Designing an antibody against a charged loop and helix on SixA

How does an antibody grip a surface whose charges point both ways? This site on the phosphohistidine phosphatase SixA, from Actinomycetota, combines a proline-rich loop with neighbouring helices, and its few nonpolar side chains lie among acids and arginines. Covering a nonpolar patch is usually favorable, but covering a polar group strips away its water, and a binder has to repay that cost.

The target sequence is: MQLYLVRHAEATPGDPDELRPLSDEGREQARELGERLRADGVAPDVVLTSPLLRARETGEALARATGARYEADARLAPGATVETVKEAVSGRGERVVVVGHQPDCGRIAATLGGGEEPRFPAAGMVVLQL

The starting antibody Fv, with its heavy-chain and light-chain variable domains, is: VH: QVQLVQSGAEVKKPGSSVKVSCKASGYTFTRYIIHWVRQAPGQGLEWMGIIDAKFGLTYYNQRFKGRVTITADESTSTAYMELSSLRSEDTAVYYCARINLKLQGFAYWGQGTLVTVSS VL: DIVMTQTPLSLSVTPGQPASISCRSSQSLLNKRGEYFLHWYLQKPGQSPQLLIYKASNRASGVPDRFSGSGSGTDFTLKISRVEAEDVGVYYCMQNVKTPKTFGQGTKLEIK

Modelled complex:
Amino acid sequence: MQLYLVRHAEATPGDPDELRPLSDEGREQARELGERLRADGVAPDVVLTSPLLRARETGEALARATGARYEADARLAPGATVETVKEAVSGRGERVVVVGHQPDCGRIAATLGGGEEPRFPAAGMVVLQL
Amino acid sequence: QVQLVQSGAEVKKPGSSVKVSCKASGYTFTRYIIHWVRQAPGQGLEWMGIIDAKFGLTYYNQRFKGRVTITADESTSTAYMELSSLRSEDTAVYYCARINLKLQGFAYWGQGTLVTVSS
Amino acid sequence: DIVMTQTPLSLSVTPGQPASISCRSSQSLLNKRGEYFLHWYLQKPGQSPQLLIYKASNRASGVPDRFSGSGSGTDFTLKISRVEAEDVGVYYCMQNVKTPKTFGQGTKLEIK
Repeated sequence: MQLYLVRHAEATPGDPDELRPLSDEGREQARELGERLRADGVAPDVVLTSPLLRARETGEALARATGARYEADARLAPGATVETVKEAVSGRGERVVVVGHQPDCGRIAATLGGGEEPRFPAAGMVVLQL
Repeated sequence: QVQLVQSGAEVKKPGSSVKVSCKASGYTFTRYIIHWVRQAPGQGLEWMGIIDAKFGLTYYNQRFKGRVTITADESTSTAYMELSSLRSEDTAVYYCARINLKLQGFAYWGQGTLVTVSS
Repeated sequence: DIVMTQTPLSLSVTPGQPASISCRSSQSLLNKRGEYFLHWYLQKPGQSPQLLIYKASNRASGVPDRFSGSGSGTDFTLKISRVEAEDVGVYYCMQNVKTPKTFGQGTKLEIK
């Protein structure tokens, strides 16, 4: 399985945290990432997101661009680990996009890649093998 | 031009419910959160809660615990606020409002809906 | 809840004279990005509130430059350099840092 691990795009500040939407720039970041995936011929079987609004908005943009379905999963909320990601993606296909948060994304990528923690800018993506 | 147009004034009996509508125009409805705020006669403003118009995520002021329900209908670009178990102190003007994302303040307000609760 | 306290609750001002309204919060309104999500609204008689000042010190579109906001931390001020008849109404401060979002009690401005 290929895991496309994505940090949500730039969000506005605000409270409650779970309802912080993407900024205008964040929406453009998500659109651009989705177009890059489509142009590269990436056809995810599913896009899974954290239940927080900024992750849902990011994932919906990626799903729209690639023709994939998207779905929120509570196991991808802040505090996600390699174990919770593995549980969420189990049985979901050969190419799965996961939209999550920092610092979780960097830690997950380092653990799965066996190396140093990569930088994860807003709407950043790392492809990993599970 | 952003507009928020609310349903008309209502008179209700104690113990009943009211549902106020807020029809949005002039922007992409699903991109923005709608807030609800009320103002009792001669009183200040009280924030009630919010809804994300795309996914229907809500957050309520605990003061209205279990009595307020906020919904949105993407197909009609309309948000709704329902307040149940009405009391005389719920007599107020009810507003919907939207934040401007850059300003983070309520830049857009509905005209207000007077709800009167009397026996 | 963050309590917002306005003073005075009422002002009577001769046209052309300055006015000043204080807003104090029970906790800092500084967000993680170093901005103060403290906003000021004017509610003219019979109207919905209108945004006047956002993020403590920035005038909303169409707001005359006689209005200014200042402050930091927990203490914020709205000033009107020269009050005009059209400034009559109730002024509210509001915090958008934490839920529930809260408003000050309001300051009624009248012309003497």

All structures and outcomes here are computed rather than measured, with each change judged from a predicted interface. Residues are numbered sequentially along each chain, not by an antibody scheme, and each mutant is made from the best design so far.

The first mutant carries light-chain F37Y, in CDR-L1, where the phenylalanine rests against the target's Pro13. It is predicted to be a hit comparable to the starting design, which stays in place. Tyrosine meets the same proline, so the ring probably does the same job with or without a hydroxyl.

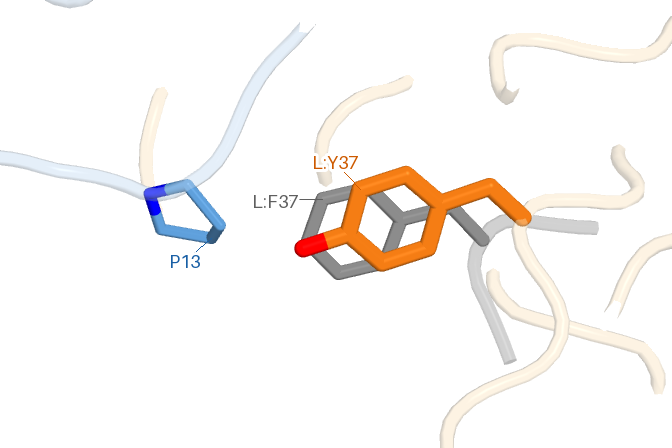
Light-chain F37Y beside target Pro13, with the old side chain in gray, the new one in orange and the target in blue. Each close-up shows one of several predicted models, with close polar atoms joined by dashes; the discussion ignores those that don't recur across predictions.

Heavy-chain F55A, in CDR-H2, trims a ring that touches the target's Leu53, Arg56, Glu57 and Glu60 on a helix and Tyr70 on a strand. Introducing it sharply decreases predicted affinity, and phenylalanine stays. The mutant cannot be placed on the target with any confidence. A broad ring can cover both a leucine and the carbon stems of charged side chains, and alanine's lone methyl is probably too small to anchor the antibody there.

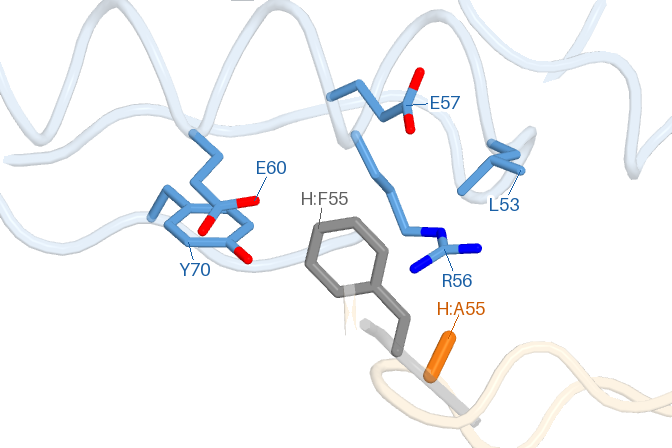
Heavy-chain F55A with target Leu53, Arg56, Glu57, Glu60 and Tyr70.

Heavy-chain Y59N replaces a CDR-H2 tyrosine lying against the target's Pro16. After the change, the antibody is expected to hold on about as tightly as before, so tyrosine is retained. Asparagine still reaches Pro16, although heavy-chain Lys54 loses touch with target Glu60. This contact apparently does not require a large ring.

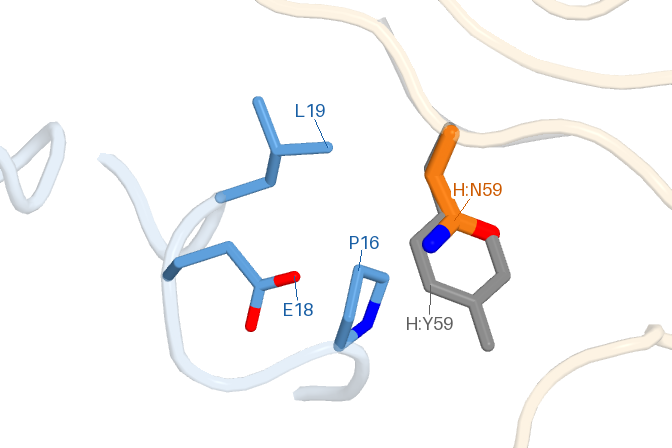
Heavy-chain Y59N with target Pro16, Glu18 and Leu19.

Heavy-chain I33N, in CDR-H1, puts an amide where isoleucine sits against the target's Leu19 and Pro21. In terms of predicted binding, it is an improvement, and it is carried forward. Asparagine gives up those nonpolar contacts and forms a hydrogen bond to the backbone of Leu19. Heavy-chain Asp52 also no longer lies close to the like charge of target Glu57. The likely gain is a well-placed partner for a polar backbone group, perhaps helped by reduced repulsion.

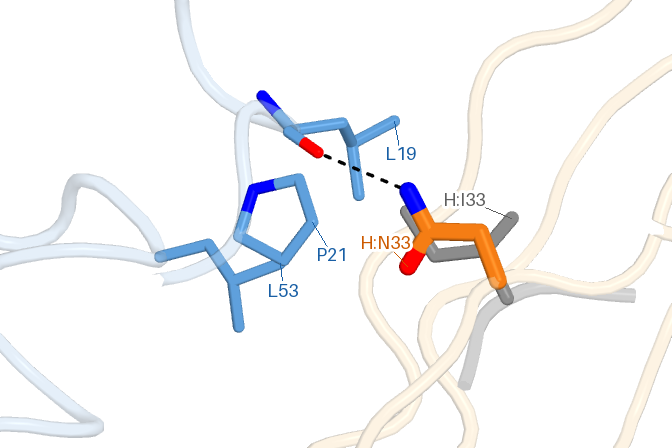
Heavy-chain I33N with target Leu19, Pro21 and Leu53.

Also in CDR-H1, heavy-chain R31Y replaces an arginine that leans on the target's Arg27 and hydrogen-bonds to it through the antibody backbone. The tyrosine form is predicted to perform better than the best design so far, and the change joins I33N. The backbone bond and side-chain contact both survive, but two positive charges no longer sit together. Tyrosine plausibly offers Arg27 a surface to rest on without repelling it.

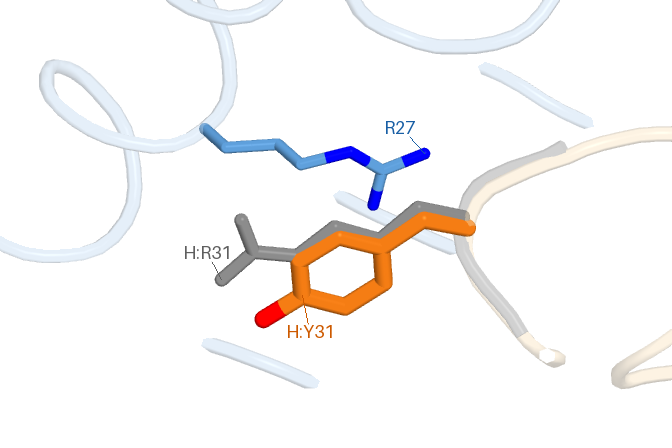
Heavy-chain R31Y with target Arg27.

Light-chain K101Y alters a CDR-L3 lysine that hydrogen-bonds to the backbone of the target's Asp15. When introduced into this antibody, it improves modelled binding, and it is kept alongside the two heavy-chain changes. Tyrosine bonds to the same backbone, and light-chain Thr99 gains close contact with Asp15. A stiff ring may present the hydrogen bond at a lower cost in lost motion than a flexible lysine does.

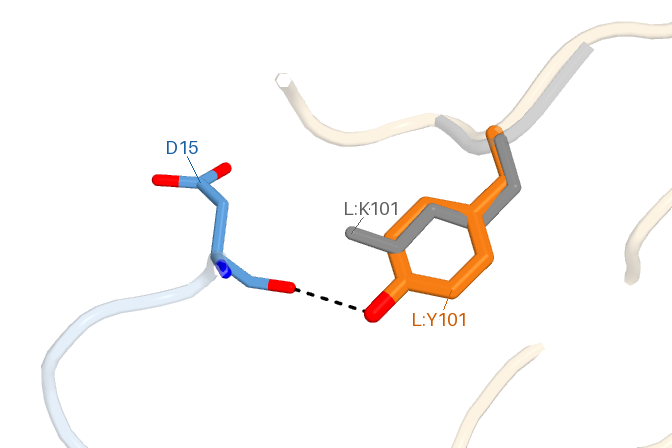
Light-chain K101Y with target Asp15.

Light-chain T99L changes that nearby threonine, which touches the target's Asp15 and Pro16 and hydrogen-bonds to Asp15 through both backbone and side chain. The mutant is predicted to be a far weaker hit than the best design so far, and it is set aside. Leucine keeps the backbone bond and the Pro16 contact but loses the side-chain bond and close fit to Asp15. Elsewhere, light-chain Arg33 loses its bond to target Ala11, while heavy-chain Lys54 gains a salt bridge to target Glu60. Depriving the aspartate of its hydroxyl partner probably outweighs that gain.

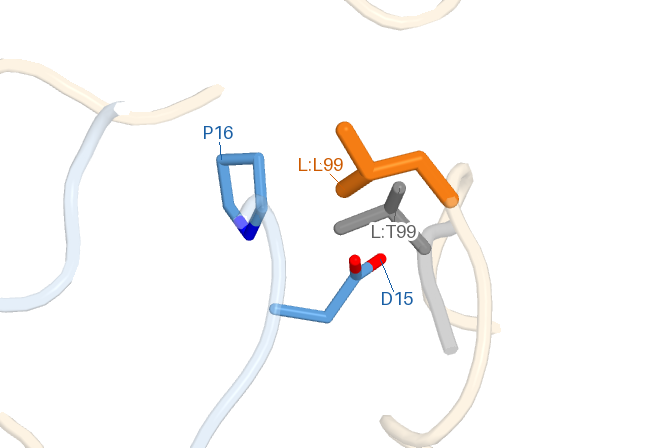
Light-chain T99L with target Asp15 and Pro16.

Light-chain R33L, in CDR-L1, removes an arginine that bonds to the backbone of the target's Ala11, touches its Pro13 and lies near its Arg20. The change leaves predicted affinity essentially unchanged and is not adopted. Leucine keeps only the Pro13 contact. Losing a hydrogen bond and relieving charge repulsion may cancel, or neither may matter much.

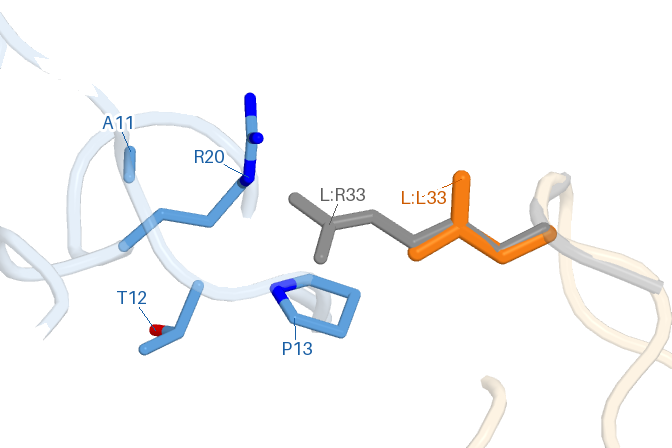
Light-chain R33L with target Ala11, Thr12, Pro13 and Arg20.

Heavy-chain L101Y enlarges a CDR-H3 residue that meets the target's Thr12. Afterwards, the modelled antibody holds on about as tightly as the best design so far, and leucine stays. Tyrosine reaches target Pro21 as well as Thr12, and heavy-chain Lys54 forms a salt bridge with target Glu60. The contacts do not explain why these additions bring no benefit.

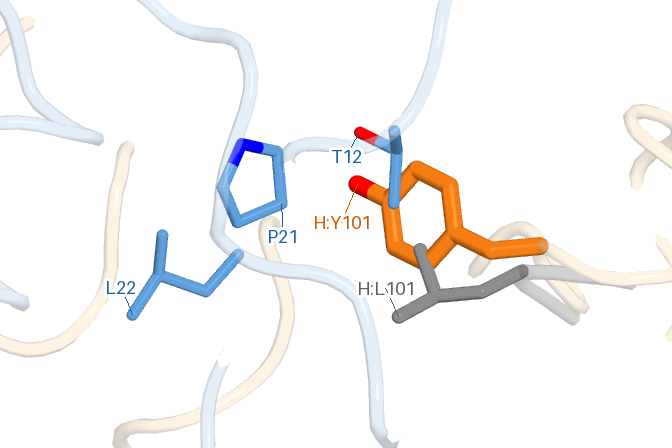
Heavy-chain L101Y with target Thr12, Pro21 and Leu22.

Heavy-chain Y59I returns to the tyrosine on the target's Pro16. For predicted binding, this is a step backward, and it is dropped. Yet isoleucine touches both Pro16 and Leu19 on the target, and heavy-chain Leu101 picks up target Pro21, so the contacts alone do not account for the loss. Since the smaller asparagine is tolerated, the trouble may be isoleucine's branching next to the backbone or its lack of a polar group.

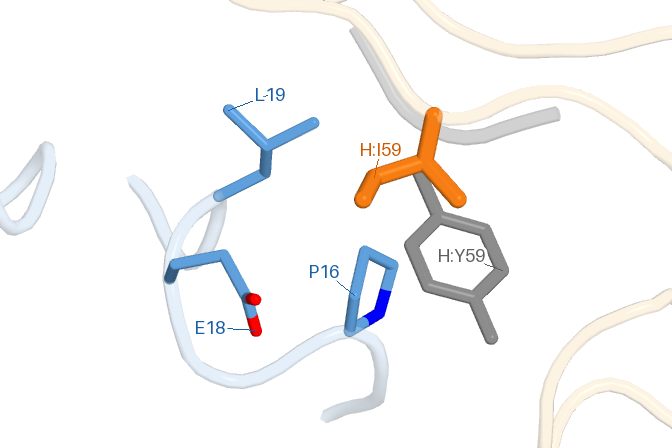
Heavy-chain Y59I with target Pro16, Glu18 and Leu19.

Heavy-chain Y59H swaps the same tyrosine, beside target Pro16, for a smaller ring. The histidine form is computed to perform on a par with the best design so far, which keeps its tyrosine. Histidine preserves the Pro16 contact. That fits the idea that this position accepts side chains with a flat, polar end, across a range of sizes.

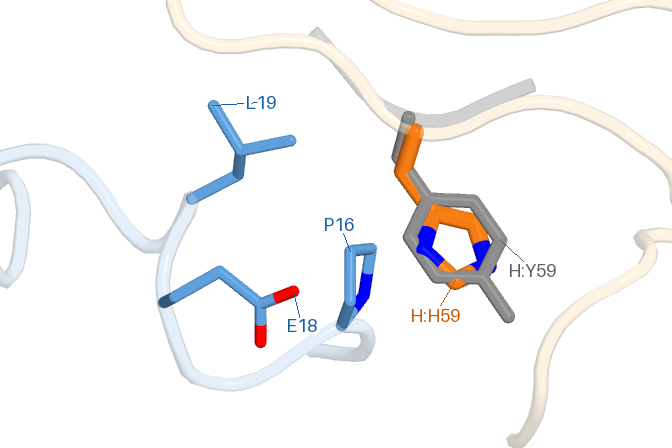
Heavy-chain Y59H with target Pro16, Glu18 and Leu19.

Light-chain R33E reverses the charge of the arginine that contacts the target's Ala11 and Pro13 near its Arg20. In this antibody, it has no appreciable effect on predicted binding, and arginine remains. Glutamate only grazes Pro13 and makes no salt bridge to Arg20. With positive, nonpolar and negative side chains faring alike, this position probably contributes little overall.

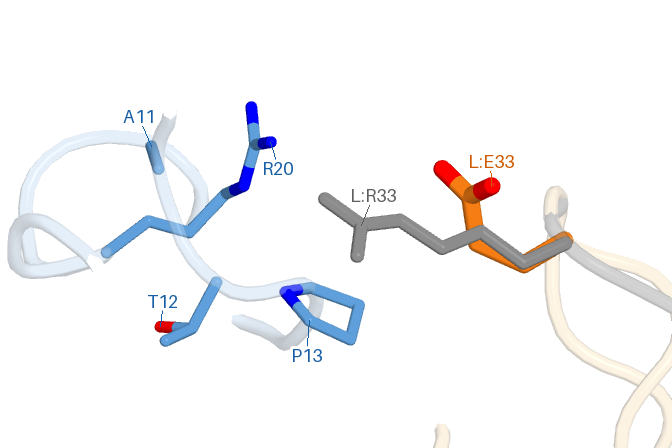
Light-chain R33E with target Ala11, Thr12, Pro13 and Arg20.

Heavy-chain L101T puts a small polar residue where leucine touches the target's Thr12. The mutant is predicted to be a hit comparable to the best design so far and is not carried forward. Threonine still meets Thr12. Taken with the tyrosine mutant, this suggests that size matters little here.

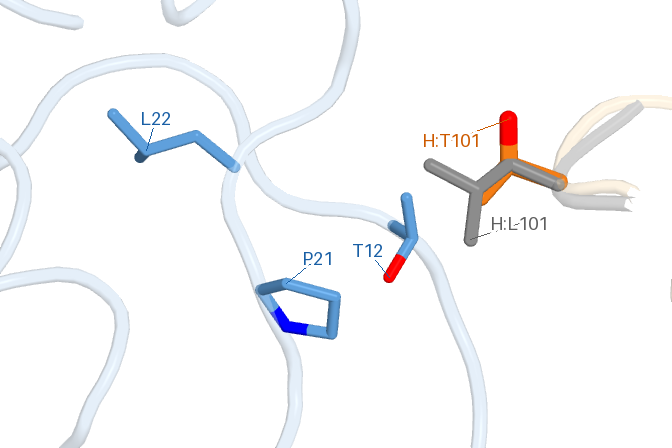
Heavy-chain L101T with target Thr12, Pro21 and Leu22.

Heavy-chain T58V exchanges a hydroxyl for a methyl on a CDR-H2 residue that just brushes the target's Leu19. Introducing it leaves computed affinity about where it was, so threonine stays. Valine makes the same glancing contact, which is probably too slight for its chemistry to matter.

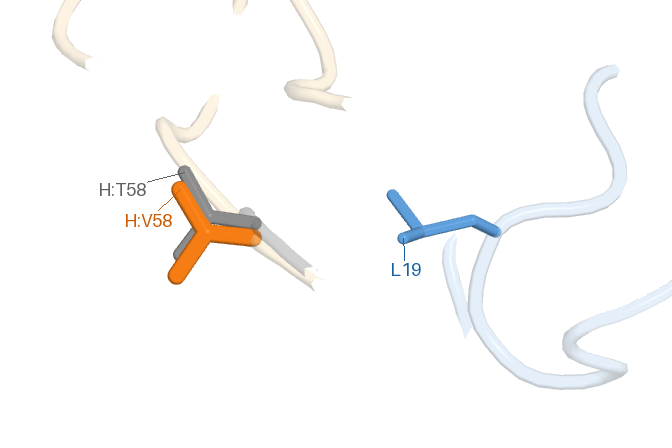
Heavy-chain T58V with target Leu19.

Heavy-chain I50E places an acid in CDR-H2, where isoleucine makes only light contact with the target's Leu19 in the best design so far. After this change, the antibody is predicted to hold on far more loosely, and the mutant is rejected. It sits differently on the target, and glutamate finds no stable contact there. The isoleucine's faint contact cannot explain so large a loss. One possibility is that a charge is costly in this sheltered spot and disturbs the surrounding loops.

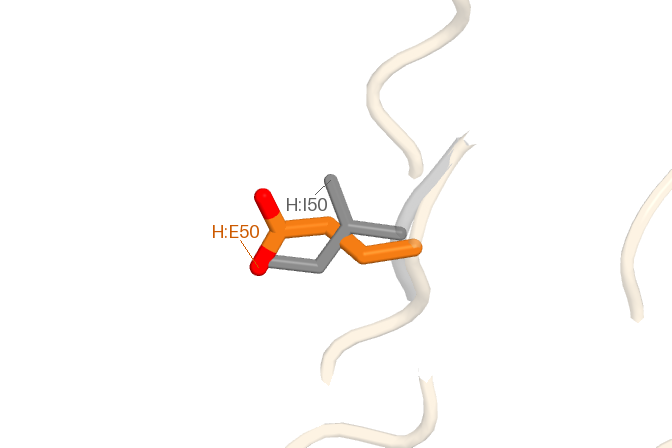
Heavy-chain I50E, with the previous antibody overlaid on the new pose and no target residue near enough to be drawn.

The best design overall combines heavy-chain I33N and R31Y with light-chain K101Y. It is predicted to bind far better than the starting design, and its interface is modelled with confidence.

Its sequence is: VH: QVQLVQSGAEVKKPGSSVKVSCKASGYTFTYYNIHWVRQAPGQGLEWMGIIDAKFGLTYYNQRFKGRVTITADESTSTAYMELSSLRSEDTAVYYCARINLKLQGFAYWGQGTLVTVSS VL: DIVMTQTPLSLSVTPGQPASISCRSSQSLLNKRGEYFLHWYLQKPGQSPQLLIYKASNRASGVPDRFSGSGSGTDFTLKISRVEAEDVGVYYCMQNVKTPYTFGQGTKLEIK

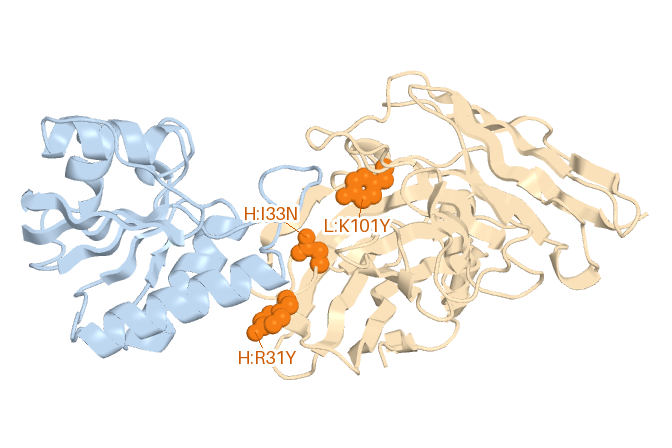
The final complex, with the target in pale blue, the antibody in pale orange and the side chains that differ from the start as orange spheres.

The predictions favor an antibody that pairs a nonpolar anchor on the helix with hydrogen bonds to the loop. The anchor is a large ring at heavy-chain position 55, covering the target's Leu53 and its neighbours. On the loop, they favor neutral polar side chains: heavy-chain Asn33 for the backbone of target Leu19, light-chain Tyr101 for the backbone of target Asp15, and the small hydroxyl-bearing light-chain Thr99 for that same aspartate. Beside target Arg27, they prefer an uncharged ring at heavy-chain position 31 to another arginine.

The changes to avoid, by these predictions, are shrinking heavy-chain Phe55 to alanine, replacing light-chain Thr99 with leucine, and putting an acid at heavy-chain position 50 or isoleucine at heavy-chain position 59. Light-chain positions 33 and 37 and heavy-chain positions 58 and 101 tolerate the alternatives tried. Extra contacts alone do not raise predicted affinity, which seems to depend more on giving the target's polar groups suitable partners.